# Ranking nanobody variants against a Vibrionales phosphatase

The target is a protein-tyrosine-phosphatase from Vibrionales.

Target sequence: MDNKRRSILIVCMGNICRSPLAEAVLRQKAQQCGIDLTVESAGTVNFQVGKAPDPKAVFVANQRGLVMSGMRARQICVEDFEKFDFIFASDKANLADLVDICPAEYRYKLSLFLAHSHIGVTEIPDPYQGNVRKFEQVLELIDSGAQDIIEYISKYDQFKESEMRLCVTT

Starting nanobody, numbered sequentially rather than by an antibody scheme: EVQLVESGGGLVQPGGSLTLSCAASGSLSGINVMAWYRQAPGKKRELVAGIILARITKYMDSVKGRFTISRDNAKNSVYLQMNSLRAEDTAVYYCAAKQIWSWDSTYWGQGTLVTVSS

Modelled complex:
């Protein structure tokens, strides 16, 4: 059995809208399912470093009981590619930026947050400067994608044959 | 869009060794599960060995201690070192790759034949 705690990094451009929301949602779902998961988020750019999440992101998160307090924007660094097991880009532009800086030996870790999602949408729209409704729509996509990710992470242990505590669907 | 090419199969005597190689190419982002399967004539394809996240290895019981799976992430290649080969190891060996979060994104190679015979 692998004793290492699983780790996920979610990436968007500024780390103030999409990736902090995805971090909060994944952390909550992992807790609800009893999964020991490290979740962080980061941006591809440094323009927002040190800033709290966008107020509209915080607002929609609070309506769902999601905890975003203490989150501060940071830029992804090369050490992140070794540290995290999975690195999810919010959209194809973010993914391309990650592929450009990711050492070849870690590129297998990179994918879209919504890759192969059951909802048929593969990119999270950037809600920056949009209204609260736009942020709500983004949060719904993130919630759906996060559920898929939690289920898929459980299934990679199919070689173990052990029962997972994750909300395993039959 | 992912292509897998196996090599290294052949005829070997019982007790011998072979190393199978699988070279992966194409759109490899997120391909974090790689495995070897085998299929003997008239039998179902069965998992032989898998490697997850380039570090977690799994083996079918009958090959434990004899076979070793490894992965070179920079070359996008996976290997199966097969030692102490037996007649029952005779099969077509297939390389497989998938994304852990995908229900049906398993990619397969064309296969390489391993024959263990006197």
């Amino acid at each position: 059995m692998d004793n290492k705690r699983r780790s996920i990094l979610i990436v968007c451009m500024g780390n103030i809208c999409r990736s902090p929301l995805a971090e909060a949602v994944l952390r909550q779902k992992a807790q609800q399912c009893g999964i020991d998961l490290t979740v962080e988020s980061a941006g591809t750019v440094n323009f927002q470093v040190g800033k709290a999440p966008d107020p509209k992101a915080v607002f929609v998160a609070n309506q769902r009981g999601l905890v975003m307090s203490g989150m501060r924007a940071r830029q992804i660094c090369v050490e992140d590619f070794e540290k995290f097991d999975f690195i999810f880009a919010s959209d194809k532009a973010n993914l391309a930026d990650l592929v450009d800086i990711c050492p070849a030996e870690y590129r297998y870790k990179l994918s879209l947050f919504l890759a192969h999602s059951h909802i048929g949408v593969t990119e999270i729209p950037d809600p920056y400067q949009g209204n609260v409704r736009k942020f709500e729509q983004v949060l719904e996509l993130i919630d759906s994608g996060a559920q898929d990710i939690i289920e898929y992470i459980s299934k990679y242990d199919q070689f173990k044959e052990s029962e997972m505590r994750l909300c395993v669907t039959t | 869009e992912v292509q897998l090419v196996e090599s290294g199969g052949g005829l070997v005597q019982p007790g011998g060794s072979l190393t199978l190689s699988c070279a992966a190419s194409g759109s490899l982002s997120g391909i974090n599960v790689m495995a070897w399967y085998r299929q003997a004539p008239g039998k179902k394809r069965e998992l032989v060995a898998g490697i997850i996240l380039a570090r977690i290895t799994k083996y079918m019981d009958s090959v434990k201690g004899r076979f070793t799976i490894s992965r070179d992430n920079a070359k996008n290649s996976v290997y199966l070192q097969m030692n102490s080969l037996r007649a029952e190891d005779t099969a077509v060996y297939y390389c497989a790759a998938k994304q852990i979060w995908s229900w049906d994104s398993t990619y397969w190679g064309q296969g390489t034949l391993v024959t263990v015979s006197s």

Every structure and binding change here is a computational prediction, not a measurement.

## Round 1: K58F, W101K, S105Q

Q: Is this trio an upgrade over the starting design for binding?

A: No, it's a predicted downgrade. CDR2 loses a positive charge, while CDR3 gains one in place of a large aromatic ring. Neither version docks reliably, so contacts cannot explain the result. The start remains the working design.

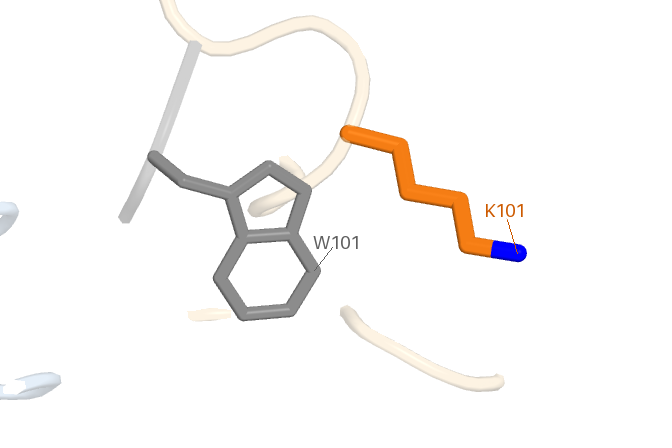
W101K, with the old binder overlaid on the new pose: old side chain gray, new orange, and no target residue (otherwise blue) near enough to draw. Throughout, dashed lines are the polar contacts of just the one model drawn; the description keeps to bonds found in a majority of the models.

## Round 2: I31L, N32D, L53Y

Q: Do these mutations rate as positive, negative or null for affinity?

A: Negative, the prediction suggests. CDR1 receives a reshaped hydrophobic side chain and an acid, and CDR2 an aromatic ring. Placement on the target stays uncertain, and all three are dropped.

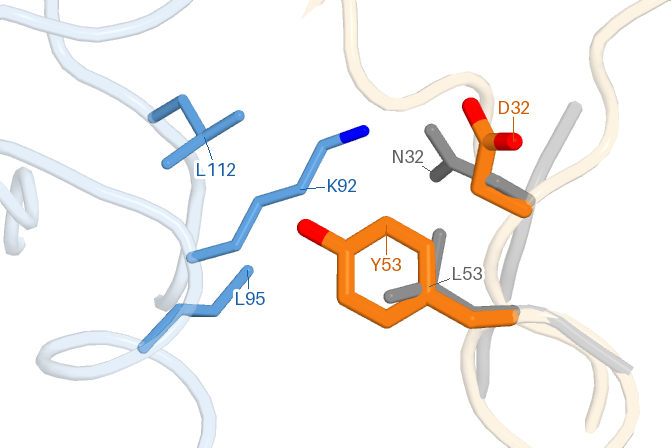
L53Y and N32D near target Lys92, Leu95 and Leu112, with the old binder overlaid on the new pose.

## Round 3: G30A, R55L, W103M

Q: Does this set strengthen, weaken or preserve binding?

A: Weakens it, by the computed estimate. The binder gives up a flexible glycine, a charge and an aromatic ring. With no dependable pose, the cause is unclear, and the start stays.

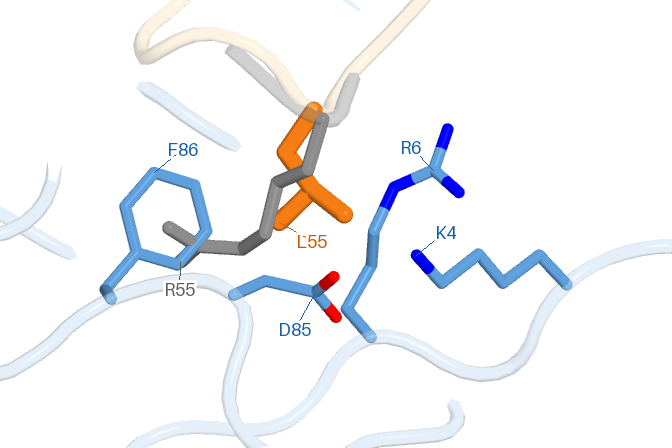
R55L near target Lys4, Arg6, Asp85 and Phe86, with the old binder overlaid on the new pose.

## Round 4: G30I, I56H, W101F

Q: Is this combination an upgrade over the working design?

A: No, it's modelled as a downgrade and discarded. It adds bulk to CDR1 and polarity to CDR2, and shrinks a CDR3 ring. There are no trustworthy contacts to interpret.

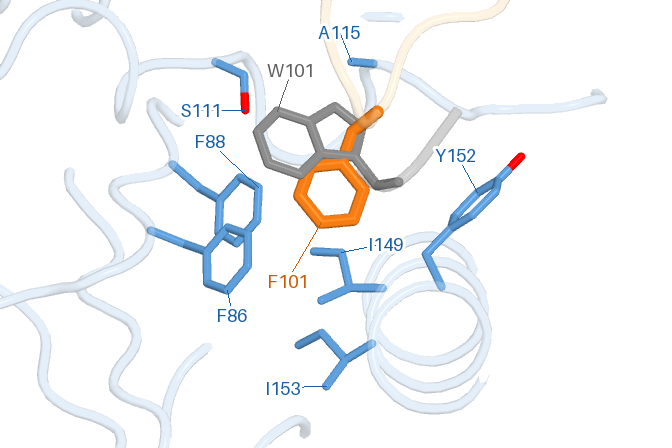
W101F among target Phe86, Phe88, Ile149 and Tyr152.

## Round 5: R55G

Q: Is R55G positive, negative or null for affinity?

A: Negative, as predicted, so the binder keeps Arg55. Glycine removes a charge and may loosen CDR2, but without a settled pose either explanation is a guess.

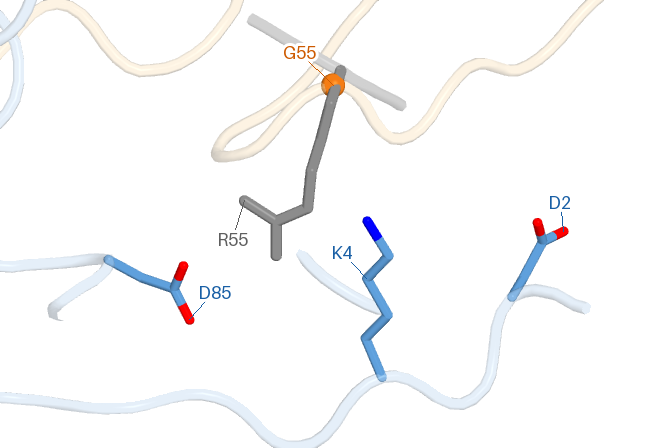
R55G near target Asp2, Lys4 and Asp85.

## Round 6: G30A, I100V, S105G

Q: What is the best estimate here: stronger, weaker or unchanged binding?

A: Weaker, by this prediction, and the set is dropped. CDR1 gains a methyl group while CDR3 is trimmed. The binder's position is again too uncertain to supply a reason.

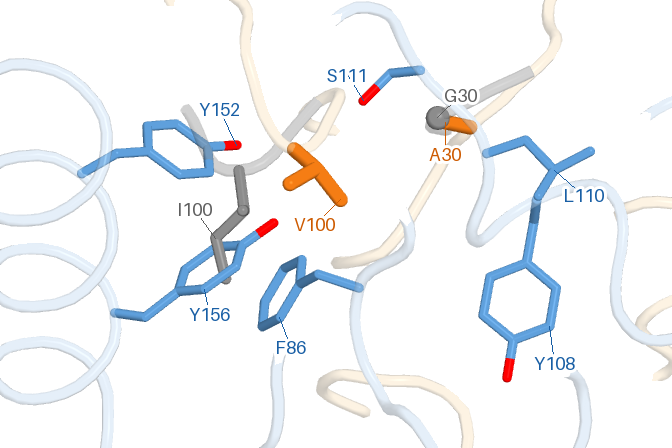
I100V and G30A near target Phe86, Tyr108, Leu110 and Tyr152.

## Round 7: W101F

Q: Is W101F alone an upgrade for binding?

A: Yes, it's a predicted upgrade and becomes the working design. The binder now has a credible pose, with Phe101 of CDR3 nestled against target Phe88, His116, Ile149 and Tyr152. A nonpolar ring plausibly suits this largely aromatic, hydrophobic pocket, and in this version of the loop the smaller ring may fit more easily.

Round 4 includes the same mutation, so its loss points to G30I, I56H or both.

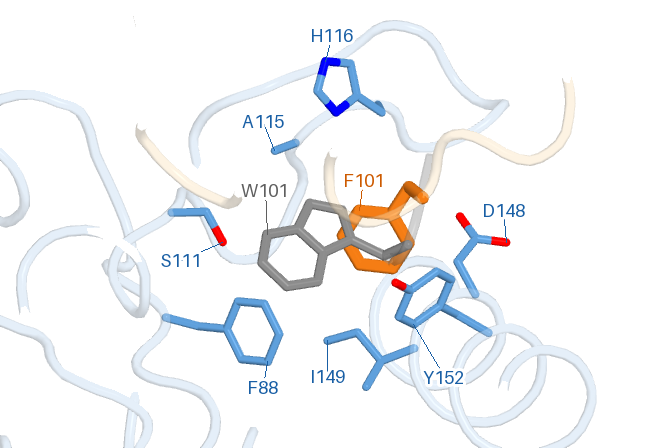
W101F among target Phe88, His116, Ile149 and Tyr152.

## Round 8: S29R

Q: How does S29R rate for affinity: positive, negative or null?

A: Strongly negative in the prediction, so it is dropped. Ser29 of CDR1 only grazes target Tyr108 and Leu110, yet with arginine the binder no longer docks reliably. A long, charged side chain may be hard to accommodate beside this hydrophobic patch.

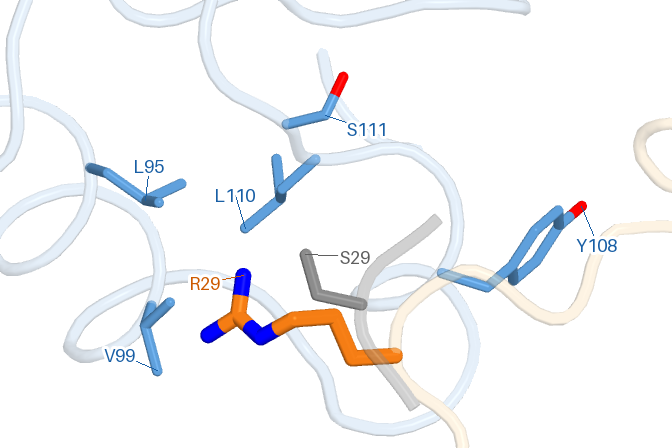
S29R near target Leu95, Val99, Tyr108 and Leu110.

## Round 9: S29Y, A54G, T57S

Q: Do these mutations strengthen, weaken or preserve binding?

A: Strengthen it, by the computed estimate, and all three carry forward. The binder's Tyr29 reaches target Val99, offering a broad ring where serine has little surface. In CDR2, Gly54 only brushes target Tyr108, which alanine rests against, and position 57 makes no lasting contact either way.

Elsewhere, binder Ile52 and Leu53 gain packing against target Asp157 and Tyr156 respectively, and binder Lys58 hydrogen-bonds to that aspartate's backbone. This round alone cannot divide the credit.

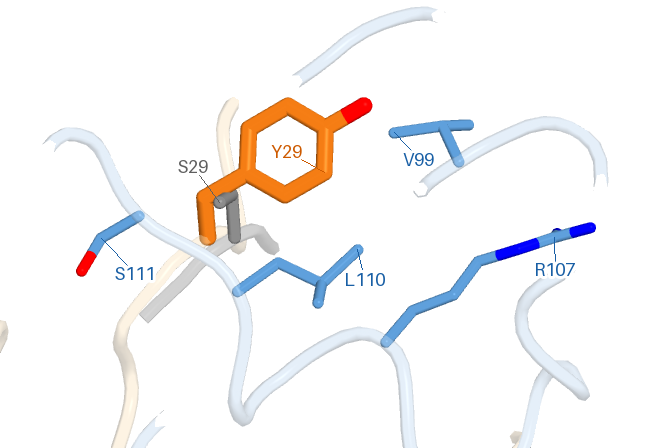
S29Y near target Val99, Arg107, Leu110 and Ser111.

## Round 10: G30S, I100L, W103G

Q: Is this trio an upgrade over the working design?

A: No, it's a computed downgrade and is set aside. The binder's Trp103 lies against target Glu151, Tyr152 and Lys155, packing that glycine cannot supply. Binder Ser30 still hydrogen-bonds to target Tyr108 and Leu110, and Leu100 keeps isoleucine's partners.

The pose shifts, and binder Lys58 loses its salt bridge to target Asp157. The missing tryptophan is a plausible cost, though it is not tested separately.

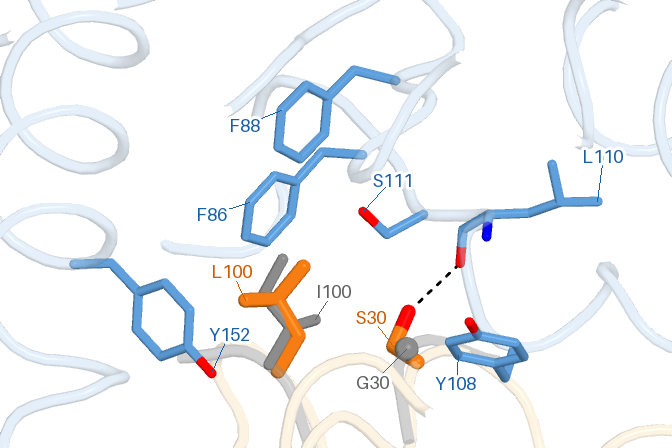
I100L and G30S near target Phe86, Phe88, Tyr108 and Leu110.

## Round 11: G30A, V33L, F101V

Q: Is this set positive, negative or null for affinity?

A: Negative, as modelled, so the working design stands. The binder's Phe101 touches target Phe88, Ala115, His116, Ile149 and Tyr152, whereas valine reaches only Ala115, probably leaving the pocket underfilled.

Binder position 33 trades packing against target Phe159 for a glancing touch on Tyr156, while Ala30 keeps glycine's backbone hydrogen bonds. CDR2 also loses its hold on target Asp157, so several losses may contribute.

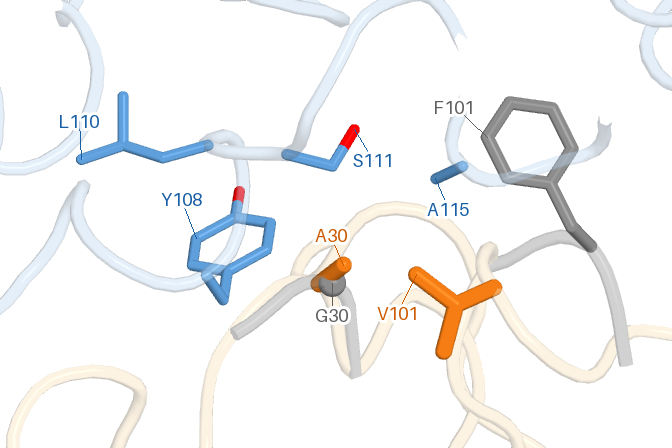
F101V and G30A near target Tyr108, Leu110 and Ala115, with the old binder overlaid on the new pose.

## Round 12: G30D, I52R, I56L

Q: Does this combination strengthen, weaken or preserve binding?

A: Weakens it greatly, by this prediction, and it is discarded. Beforehand, binder Gly30 pairs backbone to backbone with target Tyr108 and Leu110. Binder Ile52 lies against target Tyr156, Asp157 and Phe159, and binder Ile56 against target Asp2.

Afterward there is no reliable pose. An acid may sit badly where two backbones approach so closely, but the mutations are not separated here.

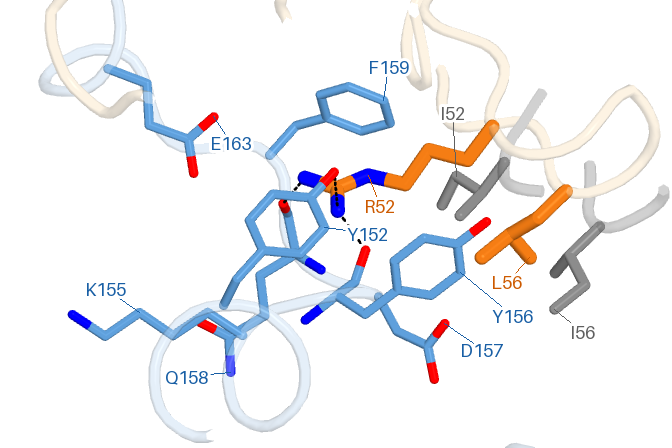
I52R and I56L near target Tyr156, Asp157, Phe159 and Glu163.

## Round 13: I100L

Q: Is I100L alone an upgrade for binding?

A: No, it's a predicted downgrade, so CDR3 keeps Ile100. Both side chains meet target Phe86, Phe88 and Tyr152, so local contacts do not explain the difference. Binder Lys58 does lose its salt bridge to target Asp157, suggesting that moving the side chain's branch point subtly changes how the binder sits.

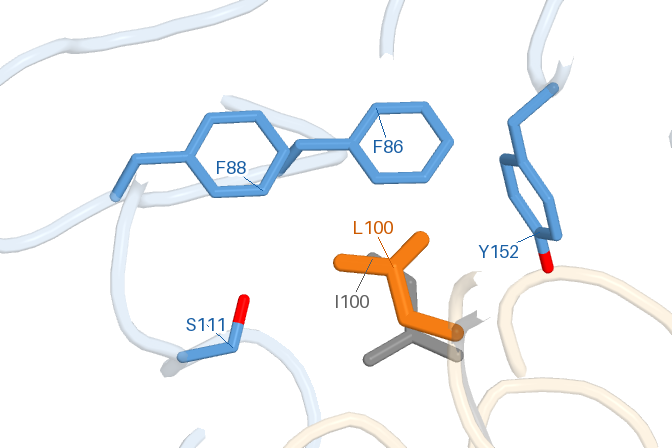
I100L among target Phe86, Phe88, Ser111 and Tyr152.

## Round 14: Y29S

Q: Does Y29S rate as positive, negative or null for affinity?

A: Negative, according to the prediction, and the binder keeps Tyr29. Serine exchanges packing against target Val99 for a hydrogen bond to the backbone of target Leu110. Binder Asn32 gains packing and a hydrogen bond with target Tyr156, but binder Lys58 again loses its salt bridge.

This reversal isolates one part of round 9 and supports a contribution from tyrosine, probably through hydrophobic contact.

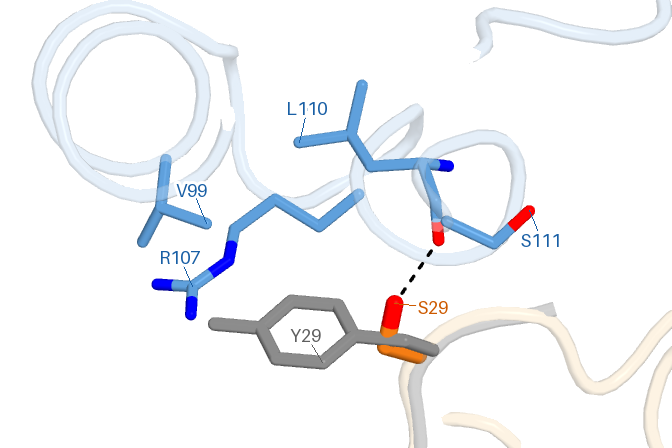
Y29S near target Val99, Arg107, Leu110 and Ser111.

## Round 15: I52R

Q: Does I52R alone strengthen, weaken or preserve binding?

A: Strengthens it, by the computed estimate, and it joins the working design. This CDR2 arginine keeps isoleucine's contact with target Tyr156, gives up Phe159 and forms a salt bridge with Asp157. That attraction may outweigh the nearby positive charges of target Arg6 and Lys160.

The pose also shifts. Binder Tyr29 moves from target Val99 to Ser111, Leu112 and Ala115, binder Gly30 loses its bond to target Tyr108, and binder Val33 leaves target Phe159. Round 12's steep drop therefore seems to depend on G30D, I56L or both.

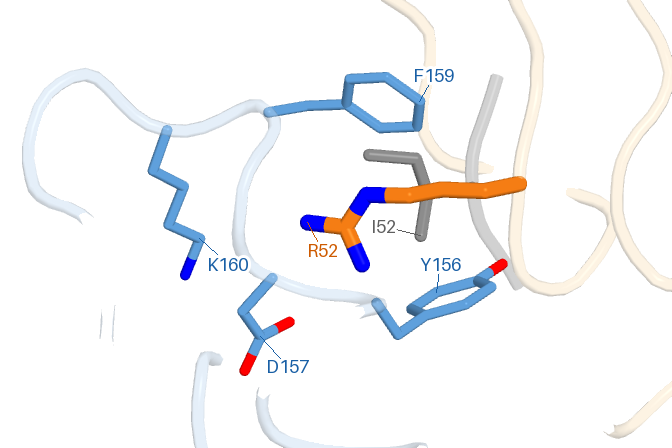
I52R beside target Tyr156, Asp157, Phe159 and Lys160.

## Round 16: I100G, F101W, S105F

Q: Are these CDR3 mutations an upgrade over the working design?

A: Yes, they're a predicted upgrade, and all are kept. The binder's Gly100 gives up isoleucine's packing, including against target Phe86 and Phe88. Its neighbor Trp101 retains target Phe88, His116, Ile149 and Tyr152, adds Phe113, Leu114, Ser117 and Asp148, and hydrogen-bonds to the backbone of Leu112 and Phe113. Binder Phe105 reaches target Phe159, where serine has no stable partner.

As the pose shifts, binder Tyr29 returns to target Val99, binder Gly30 pairs with target Arg107, and the backbones of binder Gln99 and Trp101 bond to target His116.

Tryptophan ranks below phenylalanine in round 7, so context may matter. An adjacent glycine could give the larger ring room to settle and use its NH group, though no variant isolates that effect.

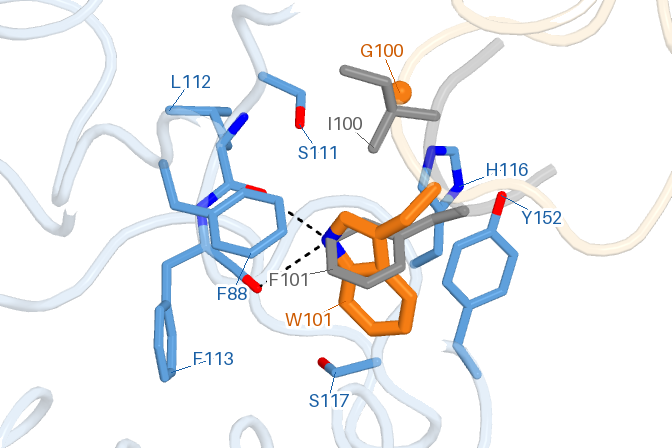
F101W and I100G among target Phe88, Leu112, Phe113, His116 and Tyr152.

## The resulting design

The round 16 design is the best overall, with a confidently modelled interface and predicted binding far better than the start's. It carries S29Y, I52R, A54G, T57S, I100G and S105F, with position 101 back at tryptophan.

Final sequence: EVQLVESGGGLVQPGGSLTLSCAASGSLYGINVMAWYRQAPGKKRELVAGIRLGRISKYMDSVKGRFTISRDNAKNSVYLQMNSLRAEDTAVYYCAAKQGWSWDFTYWGQGTLVTVSS

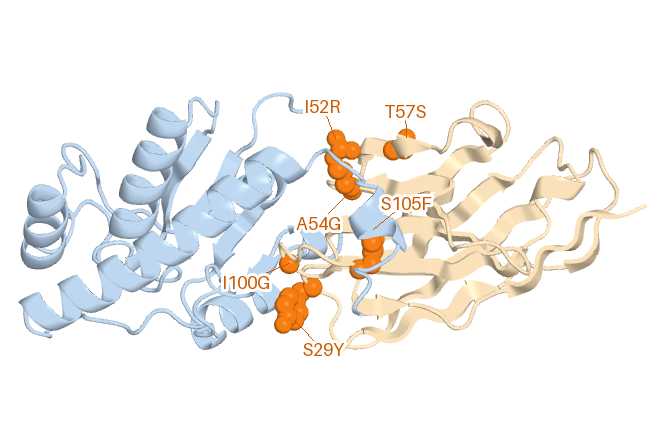
The whole final complex, with the target pale blue, the binder pale orange and side chains that differ from the start as orange spheres.

## What this target wants from a binder

The predictions favor an aromatic CDR3. Binder position 101 suits a large ring in the pocket around target Phe88, His116, Ile149 and Tyr152: phenylalanine in the original loop, or tryptophan alongside binder Gly100 and Phe105. Binder Trp103 covers the target helix at Glu151, Tyr152 and Lys155, while target Phe159 draws packing from binder positions 33, 47, 52, 58 and 105.

In CDR1, they favor Tyr29 against target Leu95 and Val99, and Gly30 for backbone pairing. Every replacement of that glycine ranks lower, though always alongside other mutations.

In CDR2, they favor Arg52, with Leu53 packing nearby and Arg55 bridging to target Asp2. In the final pose, binder Arg52 lies against target Tyr156 and Phe159 without its earlier salt bridge, so its length may matter as well as its charge.

The predictions argue against arginine at binder position 29, glycine at 55 and leucine at 100. More tentatively, since the evidence comes from combined mutations, they disfavor removing the aromatic rings at 101 and 103.